The surface that this nanobody covers is made of strands and loops, with exposed hydrophobic side chains lying among charged ones. It belongs to a histidine kinase/HSP90-like ATPase domain-containing protein from Streptomyces.

Target sequence: MEYVNLDAQVGDLSGVLDPARYLSHLPSISGDLPPGARAFATDVDHYDFRSRRCVKDLTLRAVRGAGGEEMEVEFQHNCWKHDQDLLIRYTGVSSFVIDPADEDRGTDLGAVILDEILPHKDGCSHEIACWDGTLTLVCRDLQATWTETTCSSES

Starting nanobody: QVQLQESGGGLVQAGGSLRLSCAASGGPITSFIMGWFRQAPGKEREFVAASSWLGRKAYYADSVRGRFTISRDNAKNTVYLEMNSLKPEDTAVYYCAALDFGYSGVRGEEDYDFWGQGTQVTVSS

In silico complex, binder last:
């Protein structure tokens, strides 16, 4: 990631997640983002770690249409923070890479840490860091949709 | 939401050791910066230690550095505070706290979102 910091330090503590540099840059780049990517990246909840619509802690559930120009990536909620699933539909996909931290995991990348959306000559790039790997796409645009779900563990 | 339960407090002689546990429920500790605070009678709650799942280094208050160690067991969803070379001034109620990954501060009690009820540690001379 260019601006989102996944290993910031506060005092001696390492491994702090810090999107502040990205958020400070976002106003200067948001006009260059495609409309769907712009709406998703600039949503006030996107980097609010306490929000039920922050991508942090969702789990990668499915990737559909790999190798095609249209792809869907689905993230499953957890009931301790989220009560909605996230579906991202990518159109005009020109690049798609899954890079697992351990080859034995395949597409089991674990929970989302954070993401970064940047302008690209083909539209935008979307880098999604997970505990056990990274998902990176380049596309013309994306549309993010949150869908309510029923939590299986009643609290 | 996330609930935290401390245990392992008690009475110990100066120079002794004690291990505190903080069991978490309602959410995985891997989603949080985990911290320990303490409050001595008549004093304000003070920072002791913090740990991040992603980080290699923990952060300690100067008064405990080299004597206390924070650690995690993600399989048990539990955070520990190993306290060695205990002194009478370590006597306090010890609190476990969780912060949903902050980038502004980790030493202030106002930075943390979830708190345990505390466990008493008494160090006799």
């Amino acid at each position: 990631m260019e601006y989102v910091n996944l290993d910031a330090q506060v005092g001696d503590l390492s491994g702090v997640l810090d999107p502040a540099r990205y958020l400070s840059h976002l106003p200067s780049i948001s006009g260059d983002l495609p409309p769907g990517a712009r709406a998703f990246a600039t949503d006030v909840d996107h980097y609010d770690f306490r929000s039920r619509r922050c991508v942090k802690d969702l789990t990668l559930r499915a990737v559909r249409g790999a190798g095609g120009e249209e792809m869907e990536v689905e993230f499953q909620h957890n009931c301790w923070k989220h009560d909605q699933d996230l579906l991202i539909r990518y159109t005009g996909v020109s690049s798609f890479v899954i890079d697992p931290a351990d080859e034995d995991r395949g597409t089991d990348l674990g929970a989302v840490i954070l993401d970064e959306i940047l302008p690209h000559k083909d539209g935008c790039s979307h880098e999604i860091a997970c505990w056990d790997g990274t998902l990176t796409l380049v596309c013309r645009d994306l549309q993010a949709t949150w869908t309510e779900t029923t939590c299986s563990s009643e609290s | 939401q996330v609930q935290l339960q401390e245990s392992g407090g008690g009475l110990v002689q100066a120079g002794g050791s004690l291990r505190l546990s903080c069991a978490a429920s309602g959410g995985p500790i891997t989603s949080f910066i985990m911290g320990w605070f303490r409050q001595a009678p008549g004093k304000e709650r003070e920072f002791v230690a913090a740990s991040s799942w992603l980080g290699r280094k923990a952060y300690y208050a100067d008064s405990v550095r080299g004597r206390f160690t924070i650690s995690r067991d993600n399989a048990k969803n539990t955070v520990y505070l190993e306290m060695n070379s205990l002194k009478p001034e370590d006597t306090a109620v010890y609190y476990c706290a969780a912060l949903d990954f902050g980038y502004s501060g980790v030493r202030g009690e106002e930075d943390y979102d979830f708190w345990g009820q505390g466990t008493q540690v008494t160090v006799s001379s």

Residues are numbered sequentially along each chain, not by an antibody scheme, and all mutations are in the binder. The structures and binding effects are computed, and only experiments could confirm them.

## Design 1: L54I

Leu54, in CDR2, rests against the target's Gly15, Leu17, Ile113 and Trp131. With L54I, the binder's predicted affinity rises, and the mutation is kept. Ile54 retains these neighbours except Ile113. The contacts do not explain the gain, though a side chain branched nearer the backbone may fit this hydrophobic patch better.

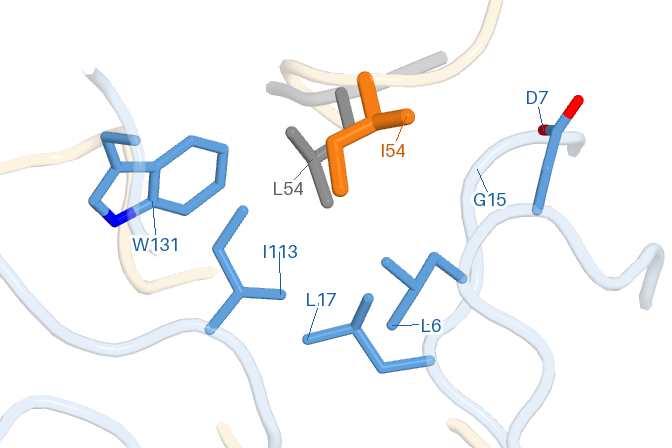
L54I near the target's Gly15, Leu17 and Trp131, with the old side chain gray, the new one orange and target residues blue. The close-ups each come from a single predicted structure, whose polar contacts are dashed; the text goes by what most predictions agree on, which may be fewer bonds.

## Design 2: T30R/G102W

Thr30 in CDR1 lies against the target's Trp131, while Gly102 in CDR3 only grazes its Val10 and Val16. For binding, T30R/G102W is predicted to be beneficial, and both mutations are carried forward.

Arg30 stays on Trp131. Trp102 nestles against the target's Pro19, Ala20, Leu23 and Phe49 and hydrogen-bonds to the backbone of Tyr47. Covering this nonpolar surface plausibly helps, but the paired change cannot assign credit.

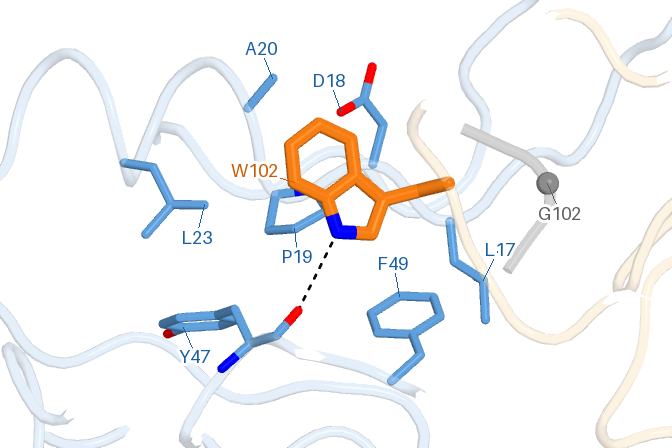
G102W beside the target's Pro19, Ala20, Leu23, Tyr47 and Phe49.

## Design 3: K57Y/D100E

Lys57 in CDR2 hydrogen-bonds through its backbone to the target's Ser14. Asp100 in CDR3 touches the target's Phe49 and forms salt bridges with Lys56 and Lys81, despite the like charge of Asp57 nearby. K57Y/D100E leaves the modelled hold far looser than in the best design so far, and is dropped.

Tyr57 lies on Ser14 and Gly15 without the hydrogen bonds, and the binder's Ser52 loses its bonds to that strand too. Glu100 keeps the charge but trades the salt bridges for contact with the target's Arg50. Either disruption could be responsible.

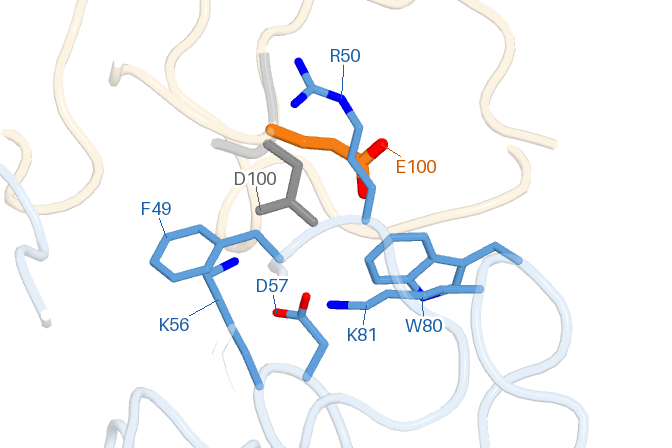
D100E among the target's Phe49, Arg50, Lys56 and Lys81.

## Design 4: S31Y/V106F

Ser31 in CDR1 hydrogen-bonds to the target's Asp57 and, through its backbone, to Lys56, and also touches Trp80. Val106 in CDR3 contacts the target's Leu13. Under S31Y/V106F, computed affinity falls sharply, so neither is kept.

Tyr31 reaches the target's Ala111 and Trp131 but gives up the hydrogen bond to Asp57, while Phe106 adds Val10. The rings touch more of the target, yet their bulk may displace well-seated neighbours.

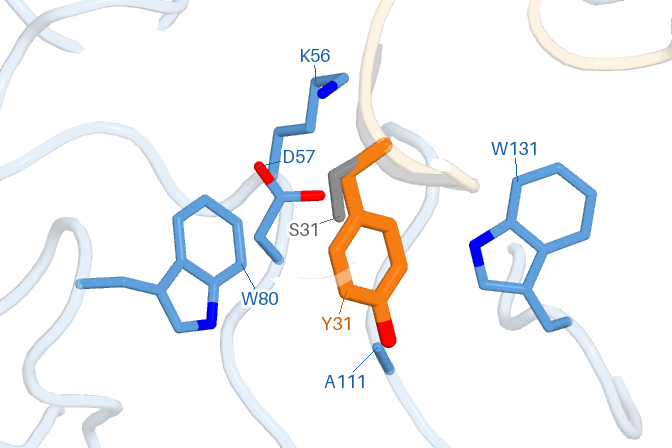
S31Y with the target's Lys56, Asp57, Trp80 and Trp131.

## Design 5: F101A

Phe101 in CDR3 now leans on the target's Arg50. As far as predicted binding goes, F101A is beneficial, and it joins the best design so far. Ala101 merely brushes Phe49 and Arg50, so no new contact accounts for the gain. Removing the ring may ease crowding beside the binder's Trp102.

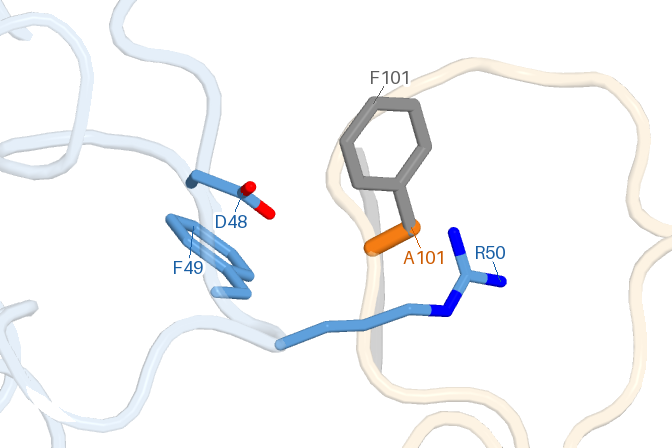
F101A next to the target's Phe49 and Arg50.

## Design 6: K57Y/L99D

Lys57 touches the target's Asp12 as well as bonding to Ser14, and Leu99 in CDR3 hardly reaches its Arg50. K57Y/L99D makes the expected grip much weaker, and is set aside.

Asp99 gains a salt bridge to Arg50 and Tyr57 a hydrogen bond to the target's Asp7, but CDR2 loses hydrogen bonds to Ser14 and Gly15. Both designs containing K57Y disturb this strand pairing, which casts suspicion on the tyrosine without isolating it.

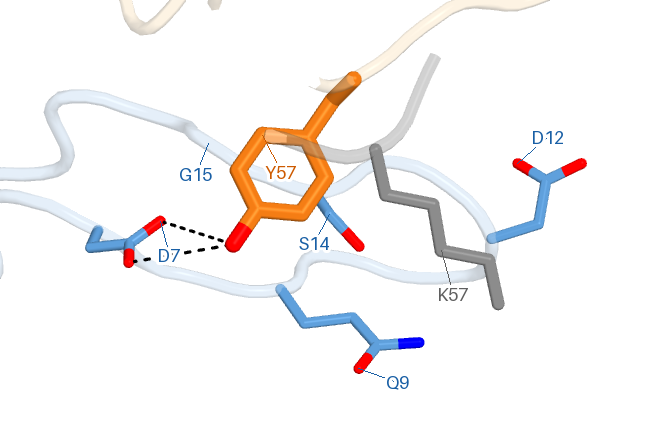
K57Y near the target's Asp7, Asp12, Ser14 and Gly15.

## Design 7: L99R

Leu99 sits at the fringe of the target's Arg50. When L99R modifies the binder, predicted affinity falls, and leucine stays. Arg99 finds no stable partner. Repulsion from Arg50 is possible, as is a disturbance of CDR3 on replacing a hydrophobic residue with a charged one.

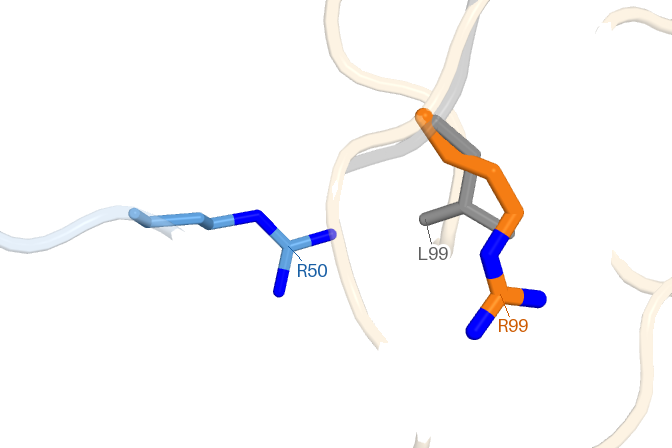
L99R and the target's Arg50.

## Design 8: S52A

Ser52 in CDR2 fits against the target's Leu13, Gly15 and Val16 and hydrogen-bonds to the backbone of Ser14 and Gly15. In the prediction, S52A is about neutral for binding, and is not adopted.

Ala52 keeps the packing without the hydrogen bonds, while the binder's Ile54 picks up Leu17 and its Arg56 backbone bonds to Ser14. The hydroxyl seems dispensable, perhaps because these neighbours compensate.

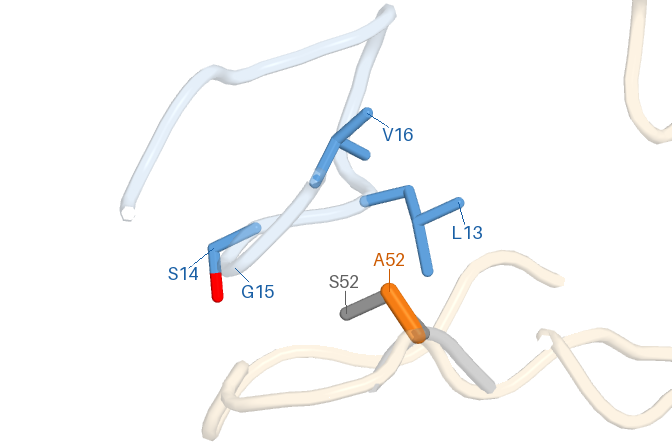
S52A against the target's strand from Leu13 to Val16.

## Design 9: Y59H

Tyr59 in CDR2 contacts the target's Leu13. Y59H leaves the computed hold much as it was, so tyrosine remains. His59 still meets Leu13 and also touches Asp12, suggesting that either ring can serve here.

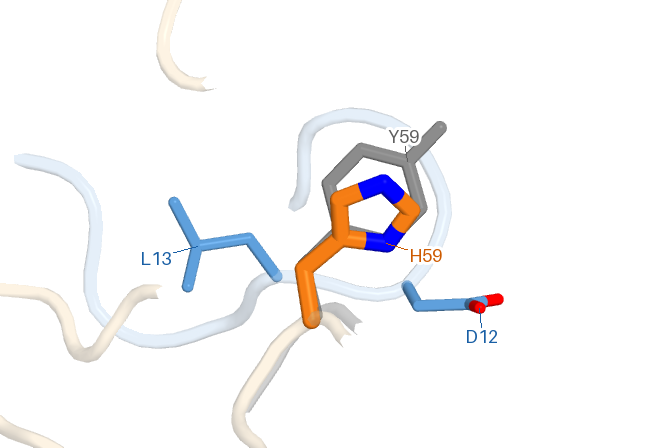
Y59H beside the target's Asp12 and Leu13.

## Design 10: D100W/V106L

Asp100 pairs with the target's Lys56 and Lys81, and Val106 rests on its Leu13. Through D100W/V106L, modelled affinity declines, and the pair is discarded.

Trp100 lies against the target's Arg50, Trp80 and Lys81 but cannot form salt bridges. Leu106 adds Val10, and the binder's Ile54 loses its backbone bond to Gly15. The missing charge is a plausible cause, though the leucine may contribute.

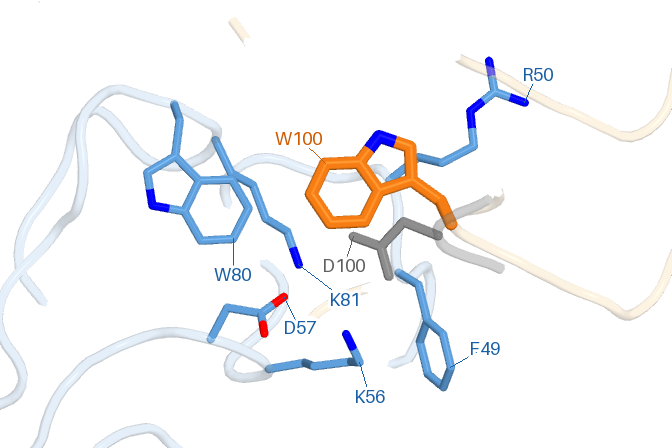
D100W among the target's Arg50, Lys56, Trp80 and Lys81.

## Design 11: P28L/V106D

Pro28 in CDR1 sits on the target's Trp80, and Val106 on its Leu13. P28L/V106D is predicted to be detrimental to binding, and is not retained.

Neither new residue keeps a lasting contact. A carboxylate is a poor partner for leucine, and removing proline may relax the loop shape that meets Trp80. The two effects cannot be separated.

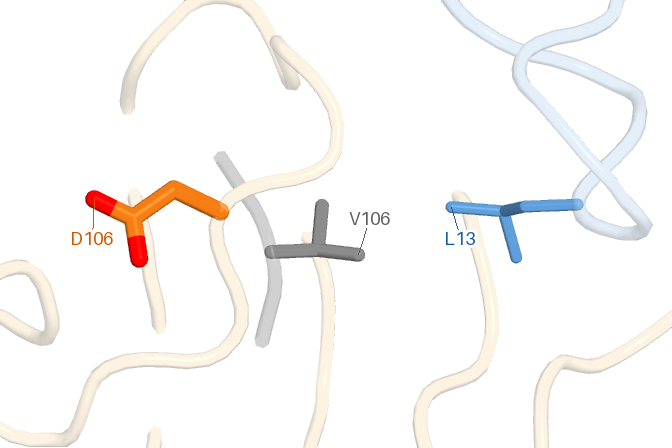
V106D and the target's Leu13.

## Design 12: A50T

Ala50 in CDR2 only skims the target's Leu13. A50T leaves the expected hold looser than in the best design so far, so alanine stays. Thr50 does reach Leu13, but the binder's Val106 loses it. The larger, more polar side chain may be displacing a better partner.

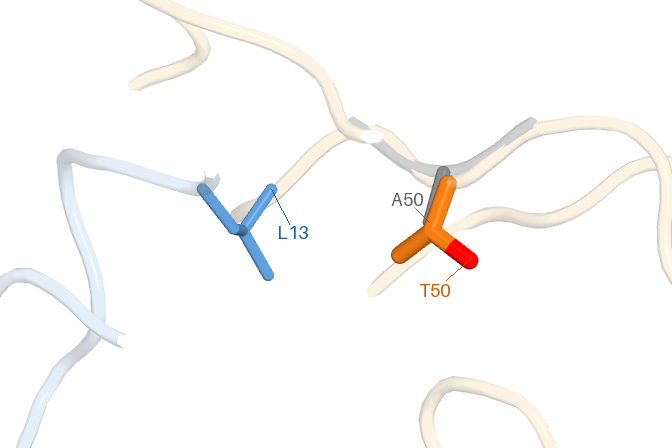
A50T near the target's Leu13.

## Design 13: R30A

Arg30 lies against the target's Trp131. With R30A, predicted affinity drops, and arginine is retained. Ala30 scarcely reaches the indole ring, which arginine can cover with its long chain and positive tip. This supports a role for Arg30, without showing that it beats the original threonine.

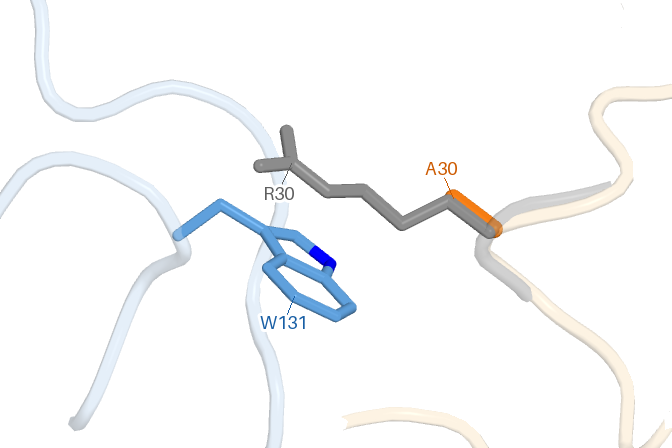
R30A beside the target's Trp131.

## Design 14: G27D

Gly27 in CDR1 is in marginal contact with the target's Trp80. For modelled binding, G27D is strongly detrimental, and it is rejected.

Asp27 has no consistent partner. The binder's Val2 and Phe32 come away from Trp80, and its Asp111 backbone loses a hydrogen bond to Arg50. Such scattered losses suggest that the loop needs glycine's small size or backbone freedom.

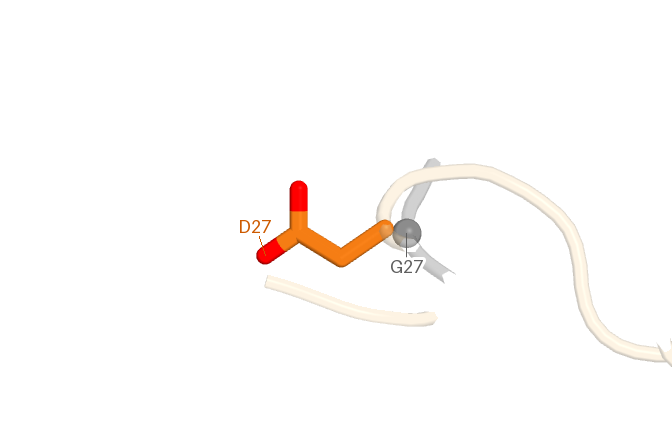
G27D, with the old binder laid onto the new pose and no target residue close enough to draw.

## Design 15: D113N

Asp113 in CDR3 forms a salt bridge with the target's Arg50. D113N leaves the predicted grip about unchanged, and is not carried forward.

Asn113 barely meets Arg50, and the binder's Asp100 loses its bridge to Lys56. Meanwhile its Ile33, Ile54 and Tyr59 gain contact with the target's Leu13, Leu17 and Gly11, respectively, which may offset the lost charge pairs.

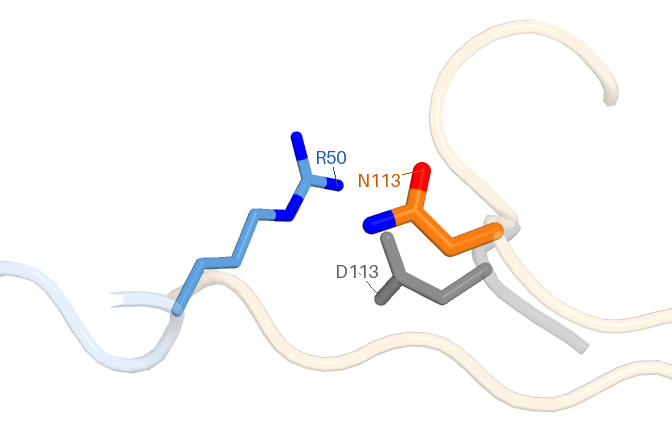
D113N and the target's Arg50.

## Design 16: S52I

Ser52 is tucked against the target's strand from Leu13 to Val16. On introducing S52I, computed affinity falls steeply, so serine stays.

Ile52 touches only Gly15. The binder's Lys57 loses its bond to the Ser14 backbone, and its Trp53 leaves the target's Lys56. Since alanine is tolerated, bulk is a likelier cause than the missing hydroxyl.

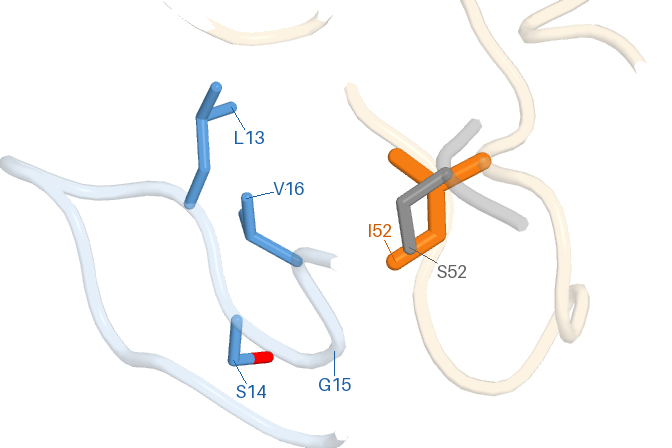
S52I against the target's Leu13, Ser14, Gly15 and Val16.

## What the target wants

The best design overall is design 5, carrying T30R/L54I/F101A/G102W. It is predicted to bind far better than the starting nanobody, with a confidently modelled interface.

Final sequence: QVQLQESGGGLVQAGGSLRLSCAASGGPIRSFIMGWFRQAPGKEREFVAASSWIGRKAYYADSVRGRFTISRDNAKNTVYLEMNSLKPEDTAVYYCAALDAWYSGVRGEEDYDFWGQGTQVTVSS

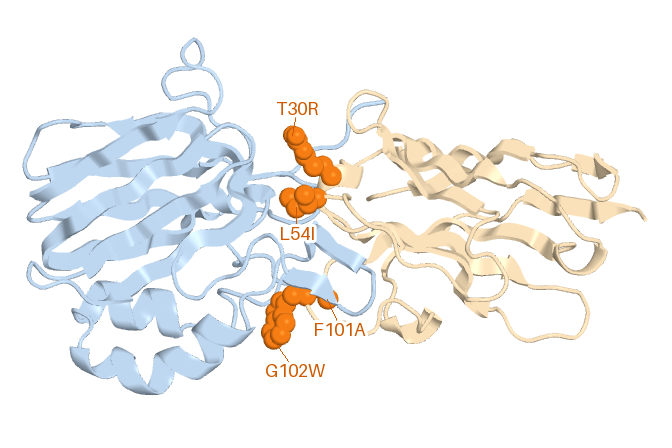
The final complex, with the target pale blue, the binder pale orange and the mutated side chains as orange spheres.

The predictions favor a CDR2 that lies close along the target's Leu13 to Val16, with backbone hydrogen bonds from positions 54 and 57. That means small residues at 50 and 52, isoleucine at 54 and probably keeping lysine at 57. Either tyrosine or histidine serves at 59.

In CDR1, they favor glycine at 27 and arginine over alanine at 30, facing the target's Trp131. Pro28 and Ser31 around the target's Trp80 also look worth keeping, though neither is tested alone.

In CDR3, they favor alanine over phenylalanine at 101. Paired mutations point, less firmly, to tryptophan at 102 for the patch around the target's Pro19 and Phe49, aspartate at 100 for its lysines, and valine at 106 for its Leu13. The charge at 113 appears optional.

The changes to avoid, by these predictions, are bulk that crowds the strand pairing and new charges at 27 or 99. Added contacts seem to offer little when they displace ones already well placed.